Nanobody design against a Chloroflexota NIPSNAP domain-containing protein

The target is a NIPSNAP domain-containing protein from a Chloroflexota bacterium, possibly a single domain of it: MAIVHRRTFFGKPGEGDKIIALLKQGEKLFIKFGMKYKARILSDYNSGRTDRIIWEWEVSSLGQLDADMEKAMKDPKAGAEFGAWFGKLTPLITHAEVDNLAVK

The starting nanobody, numbered sequentially along the chain, is: QVQLQESGGGLVQAGGSLRLSCAASAADIRIFAMGWYRQAPGKERAAAAAASFDGTTKAADSVKGRFTISRDNAKNTVYLQMNSLKPEDTAVYYCAAKFWFGTEFRYWGQGTQVTVSS

In silico complex, binder last:
């Protein structure tokens, strides 16, 4: 069963484009540390949901994410680079939401 | 692997306050949701408070309004401020971490004892 792990980032006014750029950097970091998923970044298209950015990736189980990150974190550089990346992301958002969706 | 070390436990009178600290090493806490759990004698470990990566927090109903979790990313440290303590708050308190996209708290400290006397 395929599961879509969706993160919705609720951006502060005007920060949507910065969030998109940062999520693209995040995807490169995942790949750098061996975490490659079928993923996409989505933004609003004429629905009035300004600065709301969605990052989705497809996994076979939710435990896959925990196990893959645990493996990546054996490289001491991973913690530092992910930490710096999160340090740039969190000031741009008010909060985030998680959905885990089964593919039918 | 992130390593967590609690401190600040001890004996305190009912009505008093205590602040627990959780120092993290070997990883930056910004990539984690952080939580405090407690286990009273003869009971299962239960959540007390948690902080998401985005800064939002929540507390269990039994401690709501009395316990506040906070994080200082620059010091790589998480705190639990415990006010208006009651004897039923007596427990071993554990710091825990979960990856921001993870499903389970996988990293745990050794625990620190809090004893509230009447």
């Amino acid at each position: 069963m395929a599961i879509v792990h969706r993160r919705t980032f609720f951006g502060k006014p005007g920060e949507g484009d910065k969030i998109i750029a940062l999520l693209k950097q995040g995807e490169k970091l995942f790949i750098k540390f061996g975490m490659k998923y079928k993923a996409r970044i989505l933004s609003d298209y004429n629905s009035g949901r300004t600065d709301r950015i969605i990052w989705e990736w497809e996994v076979s189980s939710l435990g896959q994410l925990d196990a893959d990150m645990e493996k990546a974190m054996k490289d001491p550089k991973a913690g530092a680079e992910f930490g710096a990346w999160f340090g740039k992301l969190t000031p741009l958002i008010t909060h985030a939401e998680v959905d885990n969706l089964a593919v039918k | 692997q992130v390593q967590l070390q609690e401190s600040g436990g001890g004996l305190v009178q009912a009505g008093g306050s205590l602040r627990l600290s959780c120092a993290a090493s070997a990883a930056d806490i910004r990539i984690f949701a952080m939580g405090w759990y407690r286990q009273a004698p003869g009971k299962e470990r239960a959540a007390a408070a948690a902080a998401s990566f985005d800064g939002t927090t929540k507390a269990a109903d039994s401690v709501k309004g009395r316990f506040t979790i906070s994080r200082d990313n620059a010091k790589n440290t998480v705190y639990l401020q415990m006010n208006s303590l009651k004897p039923e708050d007596t427990a071993v308190y554990y710091c825990a971490a979960k990856f921001w996209f993870g499903t389970e708290f996988r990293y745990w400290g050794q625990g620190t004892q809090v004893t509230v006397s009447s």

All structures and changes in binding reported here are computed predictions, not measurements.

Here W100V, in the binder's CDR3, is examined. Predicted binding to the target is enhanced by it. W100 lies against target R7, W55, W57, W85 and F86, whereas valine keeps only the F86 contact and the backbone hydrogen bond to R7. The neighboring binder residue, F101, takes up the difference: it now reaches target R7, W55, W85 and F86 while holding on to F30 and W57. Binder F53 also gains target L89. The likely reading is that the smaller side chain lets F101 settle into this aromatic pocket. W100V is carried forward.

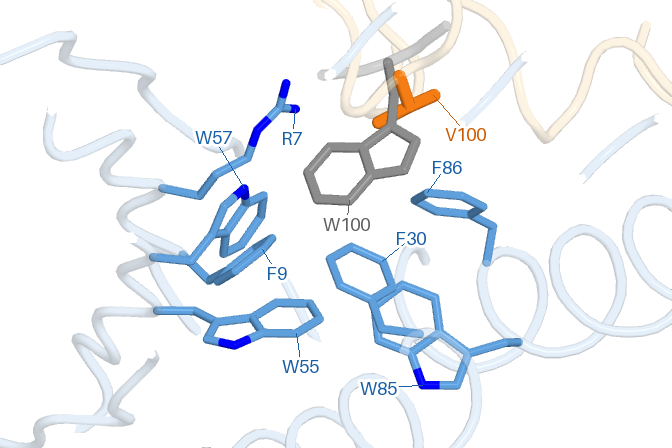
W100V with target R7, W55, W57, W85 and F86, the old side chain in gray, the new one in orange and target residues in blue. These views use one predicted model apiece and draw its polar contacts as dashes; only those that persist from model to model count as bonds in the text.

F101D, also in CDR3, is evaluated for its effect on binding, and the prediction is strongly unfavorable compared with the best design so far. Aspartate forms a salt bridge with target R7 and still touches W57, but gives up target F30, W55, W85 and F86. An ion pair apparently cannot pay for removing a ring from these aromatic surroundings and putting a charge in its place.

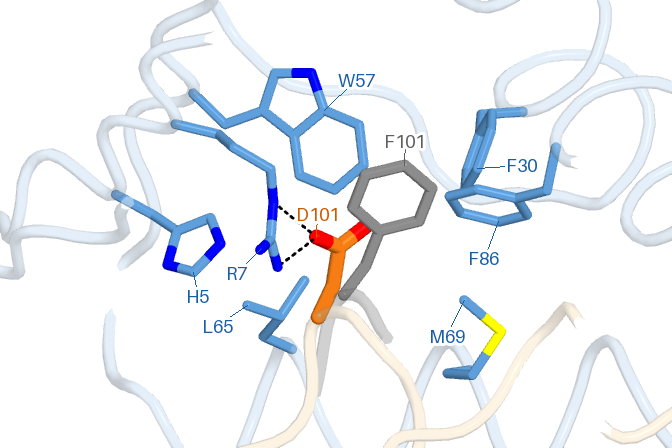
F101D with target R7, F30, W57 and F86.

With R106H, the binder is expected to bind about as tightly as the best design so far. R106, late in CDR3, rests against target D66 and forms a salt bridge with E70 on the same helix. Histidine loses the bridge but stays against D66 and hydrogen-bonds to it. One polar interaction seems to stand in for another on this acidic patch, and R106 is retained.

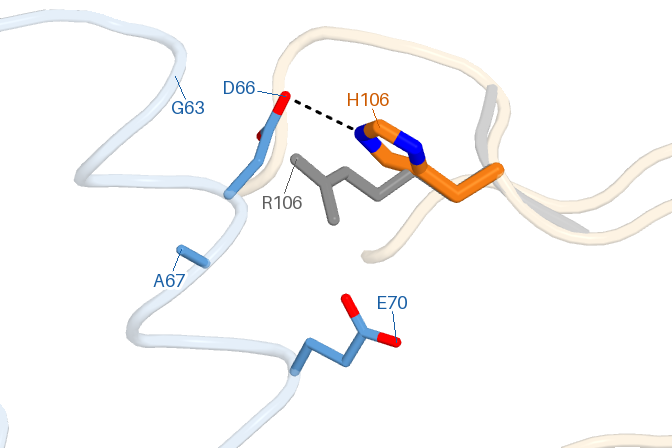
R106H with target D66 and E70.

Predicted affinity following F101S turns out lower than that of the best design so far. Of the pocket residues that phenylalanine touches, serine keeps only target W57, and the backbone hydrogen bond from binder E104 to target D66 also disappears. Serine is uncharged, so the loss suggests that the ring's bulk and nonpolar surface matter in themselves. Its neutrality may be why it costs less than aspartate.

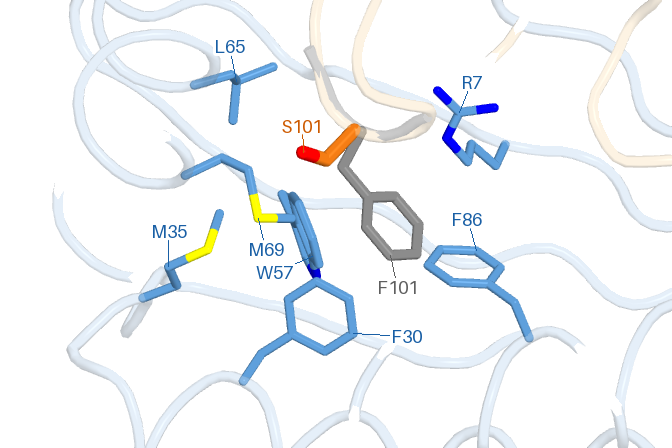
F101S with target R7, F30, W57 and F86.

In silico, the F53W variant's affinity declines relative to the best design so far. F53, in CDR2, sits on a mostly nonpolar patch made of target F86, L89, T90, I93 and A96. Tryptophan keeps most of these and reaches target F9, but lets go of A96. Elsewhere, binder R30 loses its hydrogen bond to the backbone of target G83, while binder Y107 gains one to target E70. The larger ring may fit only by nudging the binder out of position.

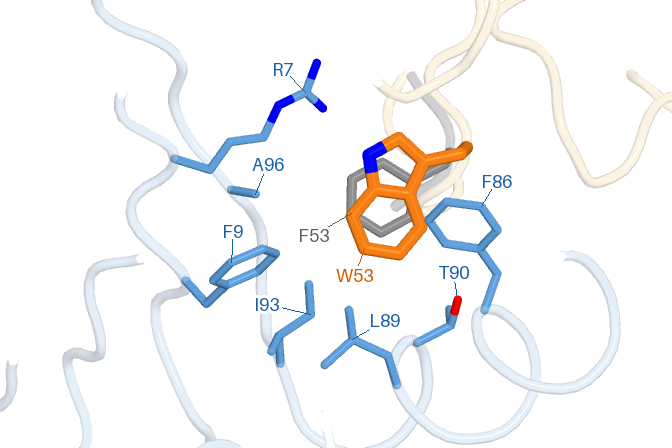
F53W with target F9, F86, L89, T90, I93 and A96.

F53V in the binder is expected to lower affinity relative to the best design so far. Valine touches only target F86, leaving L89, T90, I93 and A96 behind. CDR1 loosens too, with binder R30 coming off target G83 and binder I31 off target F86. Valine is nonpolar but probably too short to span the patch, so phenylalanine stays.

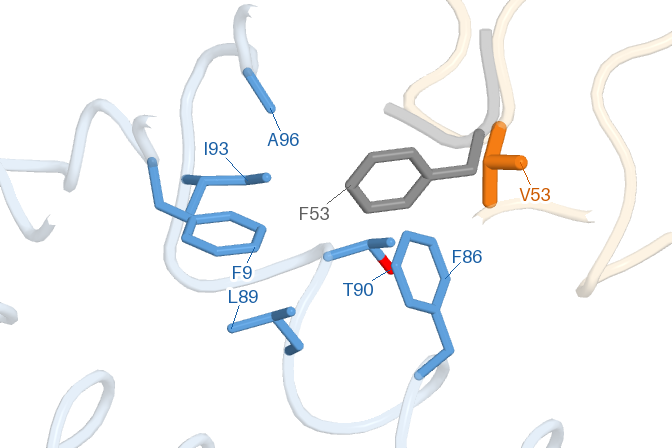
F53V with target F86, L89, T90, I93 and A96.

Here F99N, in CDR3, is examined. Predicted binding is diminished by it relative to the best design so far. F99 lies along a target helix, over M69, E70 and M73, and asparagine keeps only M69. Binder F53 also loses target L89 and I93, and the hydrogen bond from binder R30 to target G83 goes. Flexible methionine side chains mold well around an aromatic ring, and a short polar amide is presumably a poor substitute.

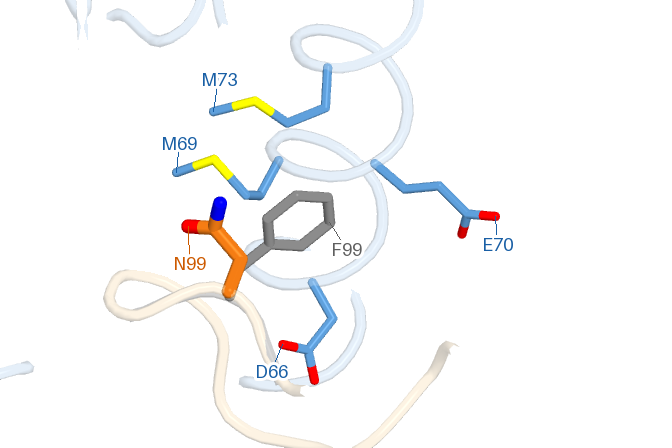
F99N with target M69, E70 and M73.

G102S is evaluated against the best design so far, and the predicted effect on binding is favorable. The CDR3 glycine only grazes target R7 and D66, and serine does little more, adding a light touch on M69. Around it, binder F101 gains target F82, and binder Y107 lies against target E70 and hydrogen-bonds to it. Binder I31, F53 and R106 lose target M73, T90 and D66, respectively. These mixed changes do not clearly explain the gain, though replacing a flexible glycine may steady the loop. G102S is carried forward with W100V.

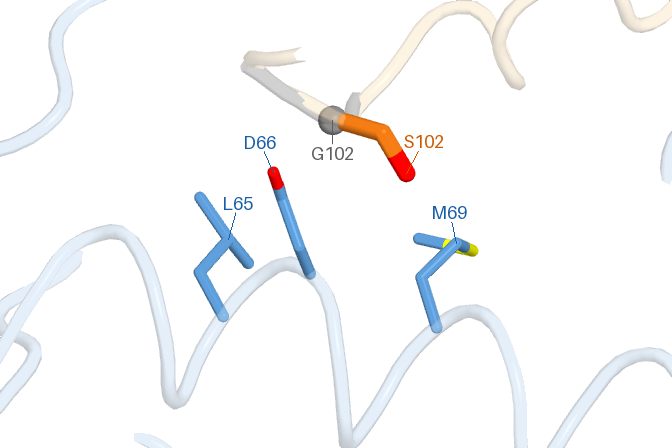
G102S with target L65, D66 and M69.

With I31R, the binder is expected to bind far less tightly than the best design so far. I31, in CDR1, rests on target F82. The arginine variant yields no reliable bound structure, so its contacts cannot be described. A long, charged side chain is plausibly hard to accommodate where the loop meets a nonpolar helix face.

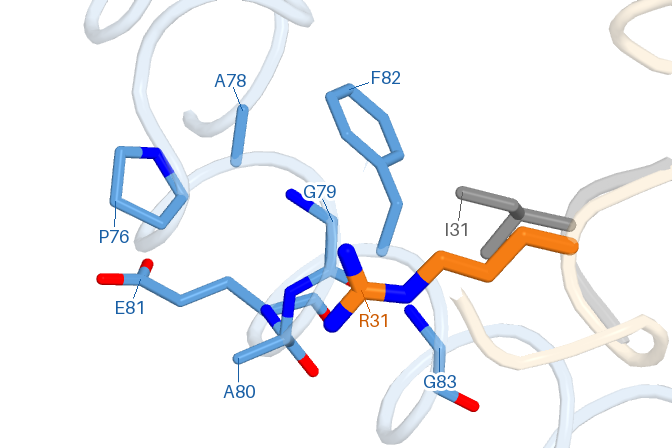
I31R, with the variant laid onto the earlier design's pose, near target G79, F82 and G83.

Predicted affinity following F101R turns out far lower than that of the best design so far. By now F101 is surrounded by target R7, F30, W55, W57, M69, F82, W85 and F86. With arginine, the binder cannot be placed on the target with confidence. Arginine can stack against aromatic rings, but here it would bring a positive charge into a largely nonpolar pocket that already contains target R7, which may explain the result.

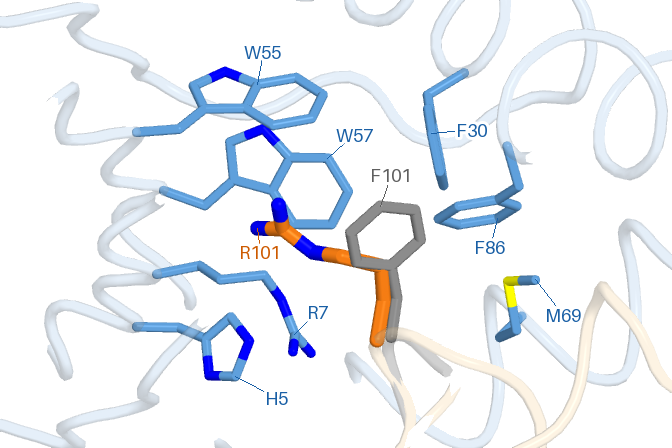
F101R with target R7, F30, W55, W57, M69 and F86.

In silico, the I31P variant's affinity improves over the best design so far. Where isoleucine touches only target F82, proline lies against F82, G83 and F86. Binder F32 gains target M73, binder F99 trades target E70 for F82, and binder R106 regains its salt bridge with target E70, although binder E104 and Y107 lose hydrogen bonds. A compact nonpolar ring probably sits close to the helix at G83, which has no side chain in the way, and proline may also stiffen CDR1. I31P is carried forward with W100V and G102S.

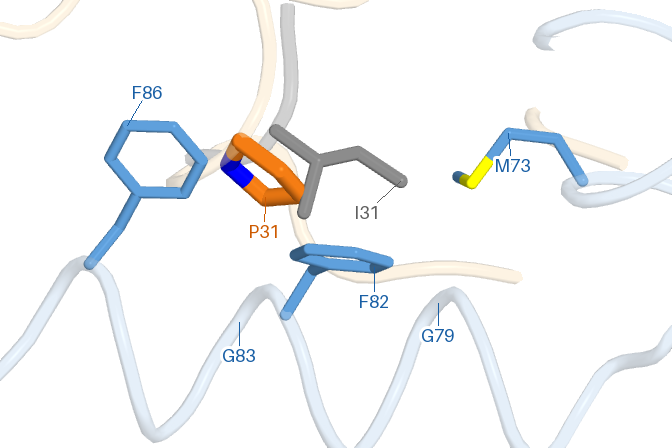
I31P with target F82, G83 and F86.

F53L in the binder is expected to lower affinity sharply relative to the best design so far. F53 here covers target F86, L89, I93 and A96, and leucine retains only F86. Although longer than valine, it reaches no more of the patch. This suggests that the site needs the length and flat face of a phenyl ring as well as hydrophobicity.

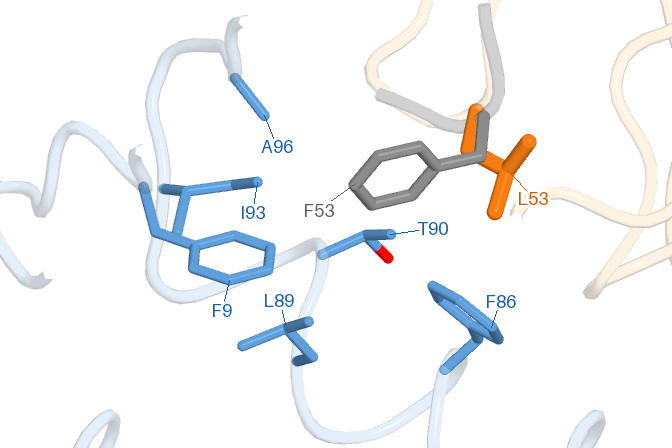
F53L with target F86, L89, I93 and A96.

Here F53W is examined again, now alongside G102S and I31P. Predicted binding is greatly diminished by it relative to the best design so far. Tryptophan keeps all the target residues that phenylalanine touches and adds F9 and T90, so the contacts do not account for the loss. Crowding is one possibility. Touching more of the target does not necessarily mean fitting it better.

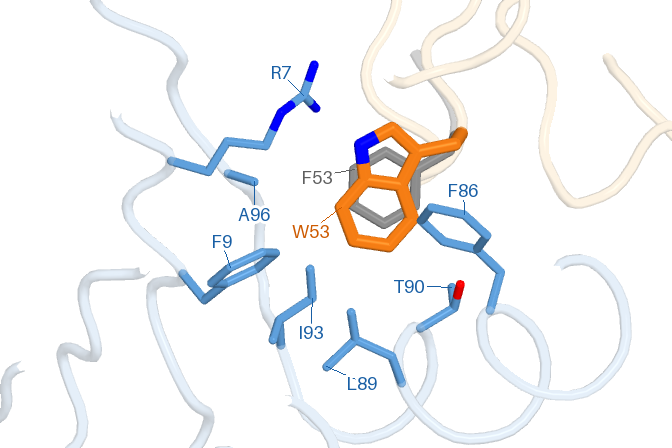
F53W with target F9, F86, L89, T90, I93 and A96.

F101D is evaluated again on the best design so far, and the predicted effect on binding is strongly unfavorable. Aspartate once more pairs with target R7, but otherwise touches only M69 and loses all the aromatic partners. Binder F99 picks up target F30, and binder E104 is no longer close to the like charge of target D66. Neither change appears to make up for the vacated pocket.

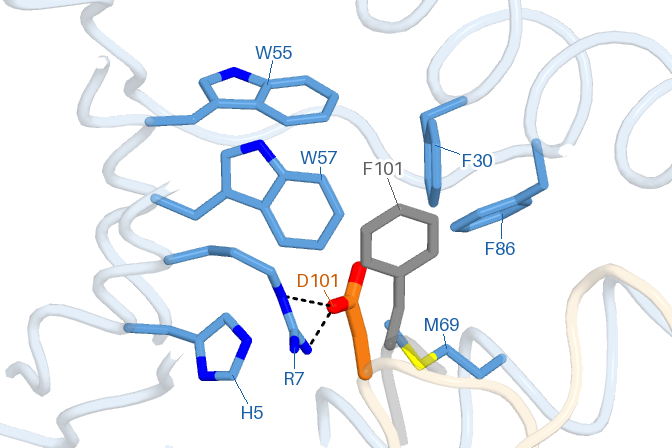
F101D with target R7, F30, W55, W57, M69 and F86.

With V100W, which restores the starting residue, the binder is expected to bind far less tightly than the best design so far. Tryptophan lies against target R7, F9, F86 and V98, but valine's backbone hydrogen bond to R7 is lost. Binder F101 moves off target F30 and W55 toward H5 and L65, and binder F99 loses target F82. This supports the inference that a bulky residue at 100 keeps F101 from its best seat. Valine stays.

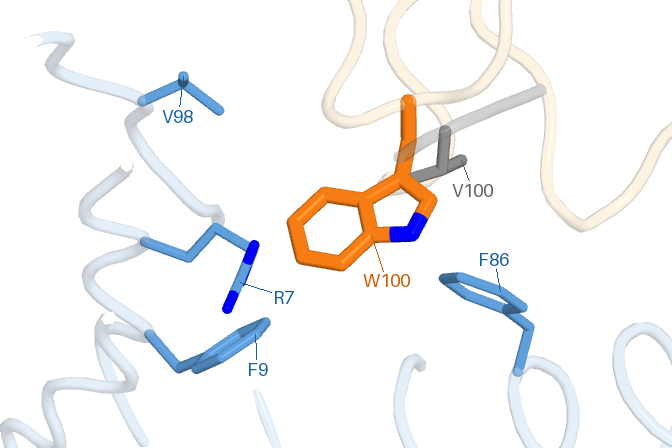
V100W with target R7, F9, F86 and V98.

Predicted affinity following S52G turns out essentially unchanged from the best design so far. Neither serine nor glycine at this CDR2 position makes lasting contact with the target. The side chain seems to contribute little despite being next to binder F53, and the edit is not carried forward.

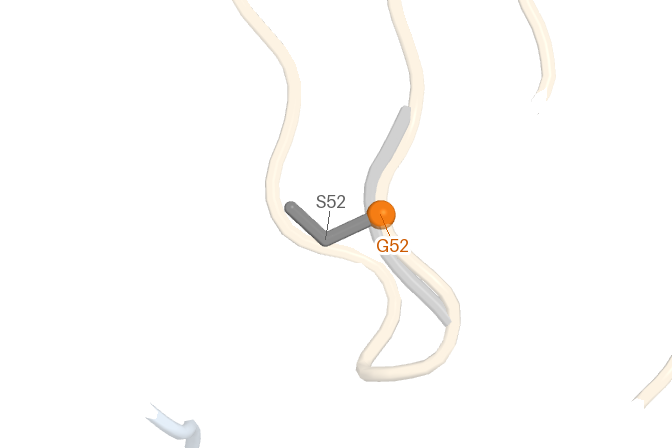
S52G, with no target residue close enough to be drawn.

The best design overall is I31P+W100V+G102S, which is predicted to bind far more tightly than the starting nanobody and has a confidently modelled interface. Its sequence is: QVQLQESGGGLVQAGGSLRLSCAASAADIRPFAMGWYRQAPGKERAAAAAASFDGTTKAADSVKGRFTISRDNAKNTVYLQMNSLKPEDTAVYYCAAKFVFSTEFRYWGQGTQVTVSS

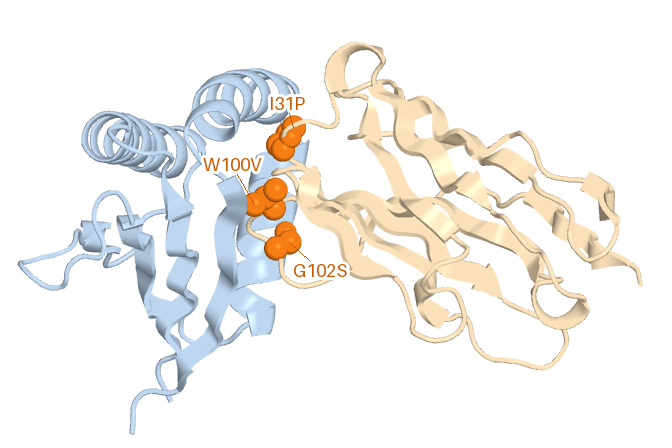
The whole final complex, with the target in pale blue, the binder in pale orange and the side chains changed by I31P+W100V+G102S as orange spheres.

Against this target, the predictions favor an interface carried by well-fitted phenylalanines. Binder F101 fills the pocket lined by target R7, F30, W55, W57, M69, F82, W85 and F86. Binder F53 spans target F86, L89, I93 and A96, and binder F99 covers target M69, M73 and F82. They also favor compact side chains in support: valine at 100, which hydrogen-bonds through its backbone to target R7 and seems to leave room for F101, proline at 31 against target F82, G83 and F86, and serine over glycine at 102.

Polar contacts border this core in the final model. Binder R30 and D54 hydrogen-bond to the backbone of target G83 and A96, respectively, and binder T103 to target D66, though none of these positions is varied here. Binder position 106 accepts arginine or histidine beside the acidic helix, and position 52 accepts serine or glycine.

The predictions argue against charged or small polar residues at binder position 101, even when a salt bridge is on offer, and against arginine at 31, asparagine at 99 and tryptophan at 100. At 53, they disfavor both the smaller valine and leucine and the larger tryptophan.